# Side-chain replacements in a minibinder against FapR

The target was the transcription factor FapR from a Bacillota bacterium.

Target sequence: MRAKKRQRQSELQSLLDDNPFLTDQELAERFAVSIQTIRLDRMELGIPELRERVKMVANDAYAKIKSLGEEELIGDLWQFEPEVRGVSTLDATMEMIYEKTMTVRAEHIFAQANSLAVFMANSSEAITVGASVQFLRPVYAGERLVCTAAIVKREEKRIHMDVTTTSTDSLVFSGKFILGISV

Starting binder sequence: MSKEEQKELIRYLFKYARANALNKEIVSAEPVLRMIKALNKELSGYEIEGKEVNGKVKIKVVER

Predicted structure:
Amino acid sequence: MRAKKRQRQSELQSLLDDNPFLTDQELAERFAVSIQTIRLDRMELGIPELRERVKMVANDAYAKIKSLGEEELIGDLWQFEPEVRGVSTLDATMEMIYEKTMTVRAEHIFAQANSLAVFMANSSEAITVGASVQFLRPVYAGERLVCTAAIVKREEKRIHMDVTTTSTDSLVFSGKFILGISV
Amino acid sequence: MSKEEQKELIRYLFKYARANALNKEIVSAEPVLRMIKALNKELSGYEIEGKEVNGKVKIKVVER
Repeated sequence: MRAKKRQRQSELQSLLDDNPFLTDQELAERFAVSIQTIRLDRMELGIPELRERVKMVANDAYAKIKSLGEEELIGDLWQFEPEVRGVSTLDATMEMIYEKTMTVRAEHIFAQANSLAVFMANSSEAITVGASVQFLRPVYAGERLVCTAAIVKREEKRIHMDVTTTSTDSLVFSGKFILGISV
Repeated sequence: MSKEEQKELIRYLFKYARANALNKEIVSAEPVLRMIKALNKELSGYEIEGKEVNGKVKIKVVER
């Protein structure tokens, strides 16, 4: 019992060192034990549940790229193709409106676009150097803003991006962004 | 797991994918694809599509 338990726990640790995303169910199937046995093994080994392992692995990877700042993406990311394009959404809230017109303030629309562009630049020192923008229609609380940033051209010190935002399939924002990157 | 907690995990997926895309020593899409596989088993409200393109992962998230 004790020797088999020690062997199982050693193998479990090694498997999770290699693939930290194995689920308790997958581990239970592999060792032919109950999920509860795997959970107890993890507790004894100090191995957190999958949700925490995902966060830890992501944070560790991020920390190794000292260039990535603390600046958060405004909205939620839904598509990411490195070096090509990304898509985010922002749900417009009552806190974002200009009360006189009941329309979303332009700074929120711009912030979603700019934060996505900076995210896509994939560089620690990316800063927006220029943007030519149009706000094509009013936006109201309750609308979901779908923002797409696409890299058009990458130069040594500059990245050019087209950023568009739609809601209900109509265009609400369009911008041409130039991000400066240090080499 | 609440919808908010699921969205949080998806944010960590994109954080991981972004960091891996920037790390020049990482030449394999497999770590990101493994996370996607695990999250698809854990998340009830979202489906994550991942495809390797030029050693990196193109990710799309769809609400179920």

All structures and binding effects described here were predicted computationally, and none was measured.

## 1. L22S

Binder L22, in the first helix, lay against target I65, L68 and N122. What its replacement with serine did, in essence, was leave predicted binding as it was, and the starting design remained the running best. S22 exchanged those contacts for a hydrogen bond to N122, suggesting that a large hydrophobic residue was unnecessary here.

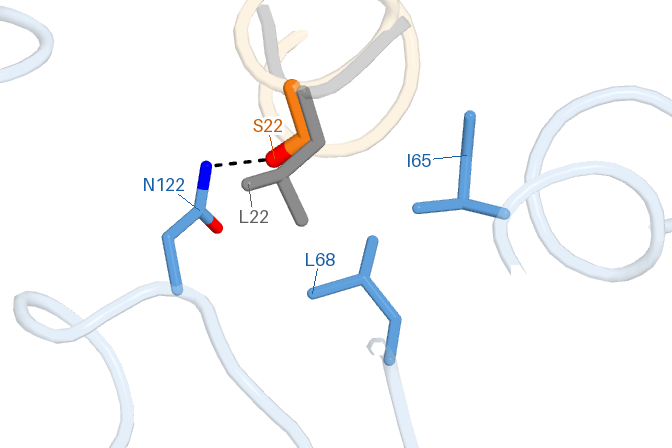
L22S beside target I65, L68 and N122, with the old side chain in gray, the new in orange and target residues in blue. Each close-up shows one of several predicted models, with close polar atoms joined by dashes; the text follows the consensus of the predictions, so the two can differ.

## 2. Y16A

Binder Y16, also in the first helix, covered target F21, V57, A58 and A61. Under Y16A, the predicted affinity hardly moved, and the mutant was set aside. Alanine reached only A58. Binder R18 lost some contacts, while binder A21 gained target F80 and N122 and binder I26 gained K64, possibly offsetting the missing ring.

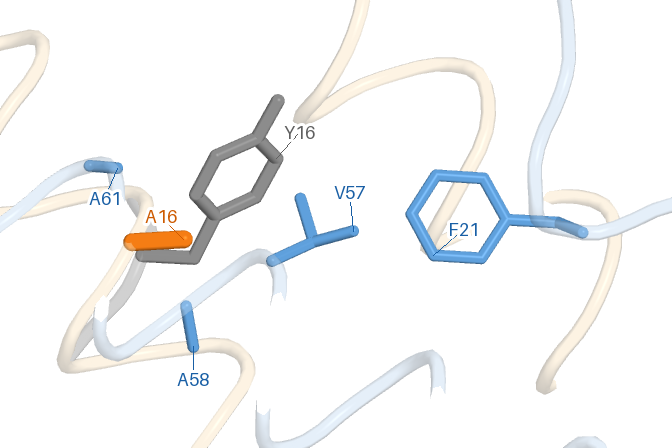
Y16A with target F21, V57, A58 and A61.

## 3. R18Y

Binder R18 hydrogen-bonded to target Y62, N122 and the F119 backbone, and rested against F80, F119 and N122. The R18Y mutant showed essentially unchanged predicted binding and was not retained. Tyrosine lay against I65, F119 and N122 without the hydrogen bonds, so its ring may have compensated for them.

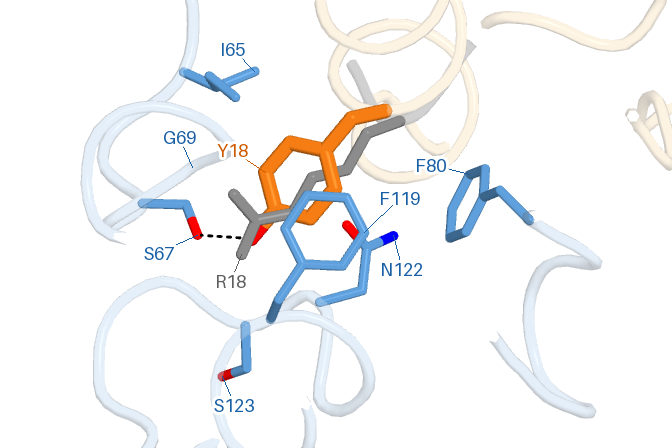
R18Y among target I65, F80, F119 and N122.

## 4. K41E and K58I

Binder K41, in the second helix, and K58, in the second strand, formed salt bridges with target E26 and E81, respectively. Between the double mutant and the running best, the predicted advantage went to the mutant, and both replacements were carried forward. I58 still touched E81, and its branched side chain may have suited the strand. E41 placed a negative charge near E26, but binder K37 took over that salt bridge. Neither replacement could be credited alone.

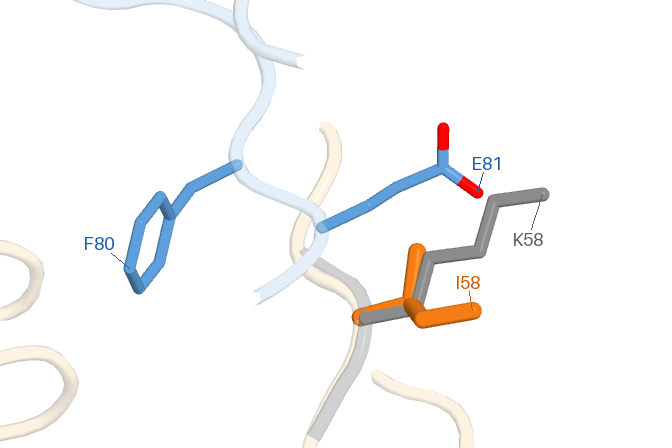
K58I with target F80 and E81.

## 5. Y12D

Binder Y12, in the first helix, leaned on target K55 and A58. For Y12D, the predicted affinity declined, and the mutant was discarded. Aspartate touched only K55, and the salt bridge from binder E8 to that lysine disappeared. Covering this helical surface with a ring apparently mattered more than offering K55 another acid.

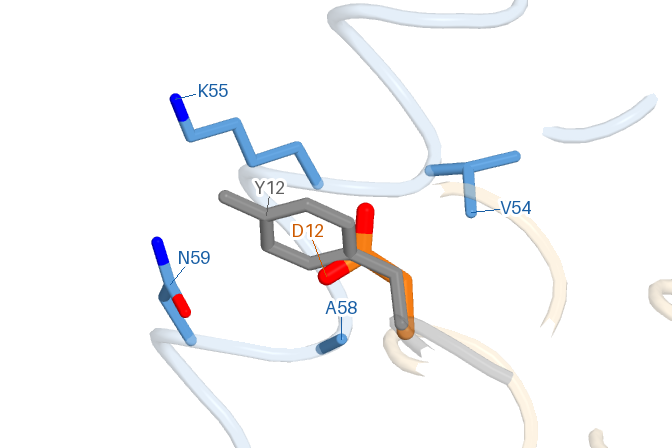
Y12D near target K55 and A58.

## 6. R18F

In the running best, binder R18 hydrogen-bonded to target Y62 and the F119 backbone and contacted F80 and F119. With phenylalanine in its place, binding was expected to decrease, so arginine stayed. F18 touched Y62, I65, S67, F119 and N122, but its side chain could form no hydrogen bonds. Since tyrosine had been tolerated, albeit in the starting design, this partly polar site may prefer a polar tip.

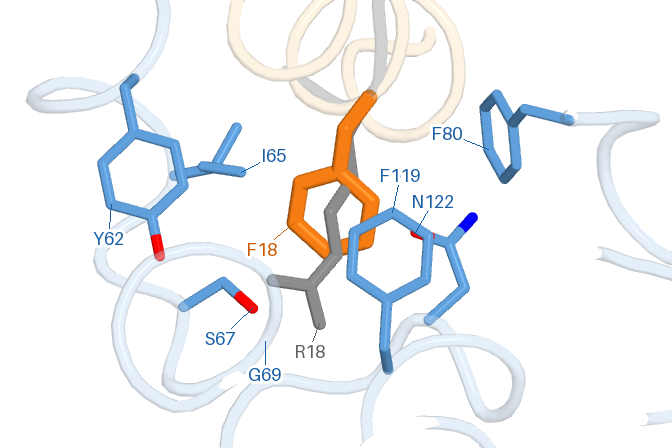
R18F among target Y62, I65, S67, F119 and N122.

## 7. K7N and R34N

Binder K7, in the first helix, formed a salt bridge with target D76, while R34, in the second, touched target N19 and hydrogen-bonded to the D18 backbone. Together, K7N and R34N left predicted binding about where it was, and neither was kept. N7 had no lasting partner, N34 retained only N19, and binder F14 gained target Q79. Both lost polar interactions therefore seemed dispensable.

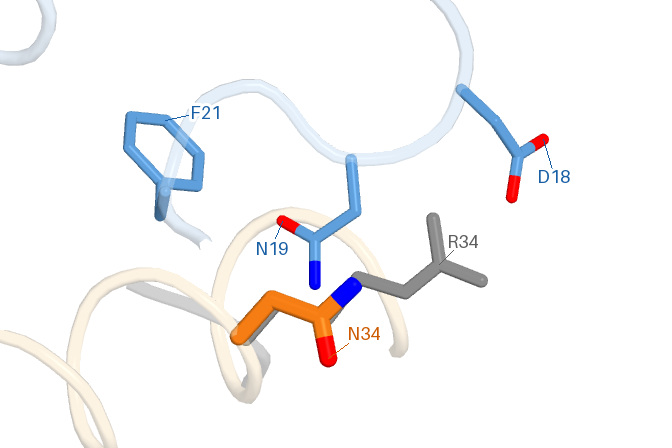
R34N with target D18, N19 and F21.

## 8. R34E

Binder R34, with its contacts to target D18 and N19, was next replaced with glutamate alone. Under R34E, the predicted affinity moved downward, and the running best stood. Like asparagine, glutamate kept N19 and lost the hydrogen bond, so the likelier cost was negative charge near D18. A new salt bridge between binder K56 and target E83 did not make up the difference.

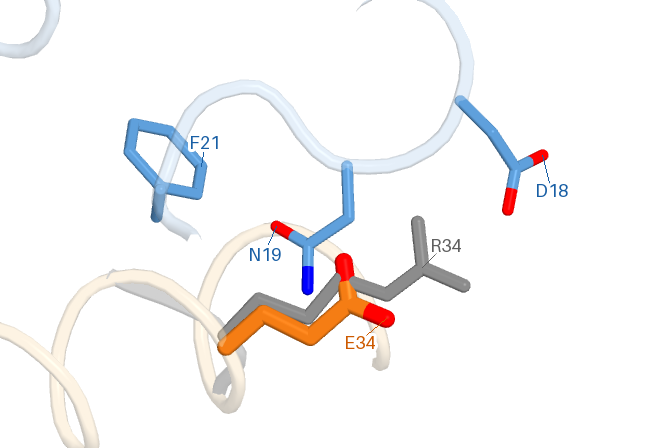
R34E with target D18, N19 and F21.

## 9. N20Q and G45Y

Binder N20, in the first helix, only grazed target A61, and G45 sat in a loop without a target partner. The mutant carrying N20Q and G45Y showed poorer predicted binding and was dropped. Neither new residue engaged the target; binder L22 lost target I65, while the K56 bridge to target E83 reappeared. The loop may have needed glycine's flexibility, but the two effects could not be separated.

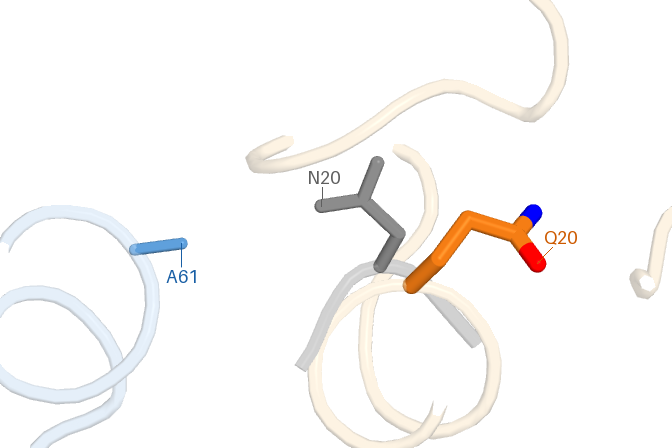
N20Q near target A61.

## 10. F14Y

Binder F14, in the first helix, nestled against target strand residues L77, W78 and F80. Comparing F14Y with the running best gave the predicted advantage to the running best, which was retained. Tyrosine kept L77 and F80 but lost W78. Its hydroxyl probably fitted poorly into this hydrophobic patch.

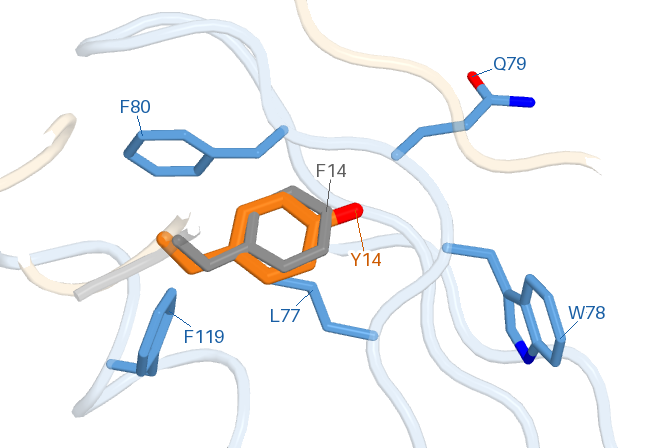
F14Y against target L77, W78 and F80.

## 11. Y16K and Y46F

Binder Y16 covered target F21, V57, A58 and A61, and Y46, in the first strand, touched target W78. With Y16K and Y46F together, the predicted affinity declined sharply, and both were discarded. F46 still met W78, but K16 found no stable partner. The binder settled differently, losing the salt bridges from its E8 and R11 to target K55 and D76. Because alanine had been tolerated at position 16, a charge facing hydrophobic residues was the more plausible cause, although neither replacement was tested alone.

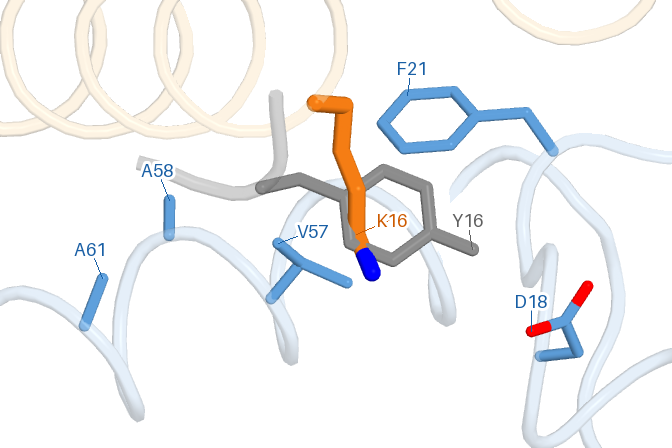
Y16K with target F21, V57, A58 and A61.

## 12. F14G

Binder F14, the partner of target L77, W78 and F80, was replaced with glycine. Binding was expected to fall far below that of the running best, and phenylalanine stayed. G14 merely brushed L77 and F119. Glycine probably left the patch unfilled and may also have loosened the helix. Together with F14Y, this pointed to a need for a large, wholly nonpolar side chain.

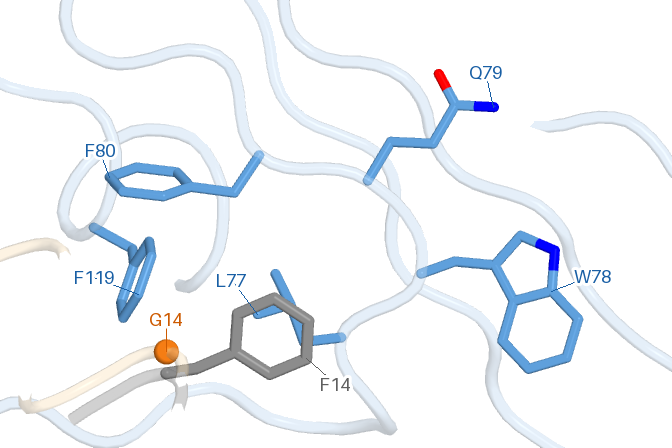
F14G with target L77, W78, F80 and F119.

## 13. M35Y

Binder M35, in the second helix, contacted target F21 and V54. What M35Y did was reduce predicted binding, so it was not adopted. Tyrosine kept both partners, added V57 and A58, and hydrogen-bonded to the V54 backbone. However, binder L9, Y16 and R34 lost their contacts with target V54, F21 and D18, respectively. The rigid ring probably crowded neighbours that flexible methionine had accommodated.

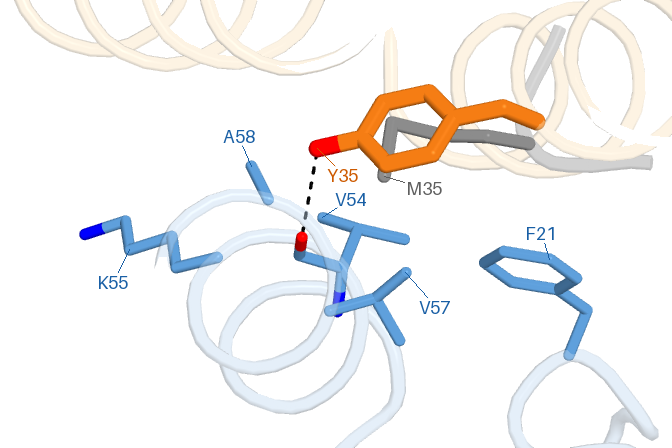
M35Y against target F21, V54, V57 and A58.

## 14. L22A

Binder L22, lying against target I65, L68 and N122, was replaced with alanine. Under L22A, the predicted affinity moved upward, and the mutant became the running best. A22 touched only L68. Binder K56 bridged to target E83, but it had also done so in mutants that fared worse, so the contacts did not explain the gain. Alanine's greater helix preference might account for its advantage over serine.

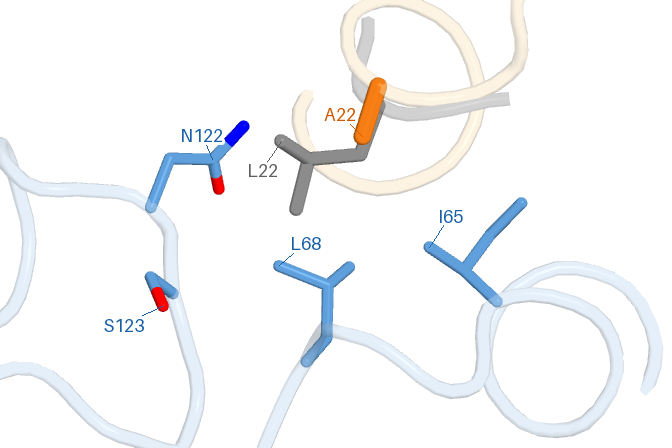
L22A with target I65, L68 and N122.

## 15. K24P

Binder K24, in the loop after the first helix, had no persistent contact with the target. The K24P mutant showed better predicted binding and was carried forward. Proline did not engage the target either, but binder A21 gained target F80, binder I26 gained K64, and R18 formed a backbone-mediated hydrogen bond with target N122. Binder R34 lost target N19. Proline may have stiffened the loop in a favourable shape.

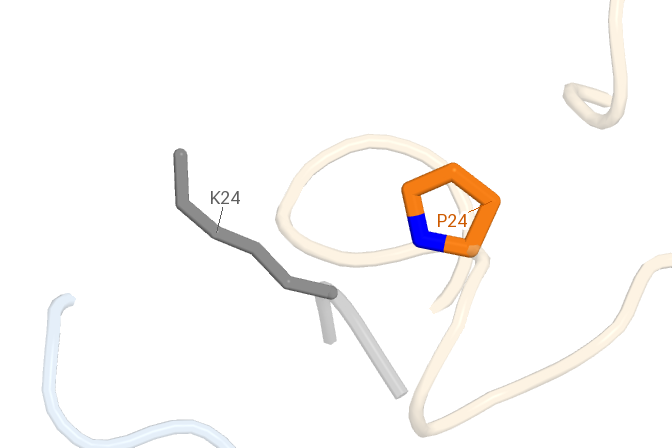
K24P, with the old binder superimposed on the new pose and no target residue near enough to be drawn.

## The final design and the target's preferences

The best design overall combined L22A, K24P, K41E and K58I. It was predicted to bind far better than the starting design, with a confidently modelled interface.

Final binder sequence: MSKEEQKELIRYLFKYARANAANPEIVSAEPVLRMIKALNEELSGYEIEGKEVNGKVIIKVVER

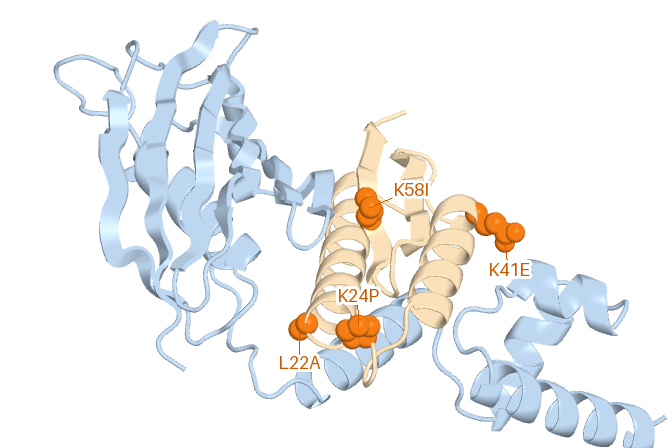
The final complex, with the target in pale blue, the binder in pale orange and side chains differing from the start as orange spheres.

The predictions favoured an interface carried by the binder's first helix: phenylalanine at 14 against target L77, W78 and F80, tyrosine at 12 over target K55 and A58, and a polar-tipped residue such as arginine at 18. Near target F21, they favoured flexible methionine at 35 and an uncharged residue at 16. Binder I59 and V61, never varied, paired through their backbones with target F80 and W78.

At the margins, the predictions favoured alanine at 22, proline at 24, and E41 together with I58. They disfavoured removing or hydroxylating the ring at 14, an acid at 12 or 34, phenylalanine at 18, tyrosine at 35, and the combinations of Y16K with Y46F and N20Q with G45Y.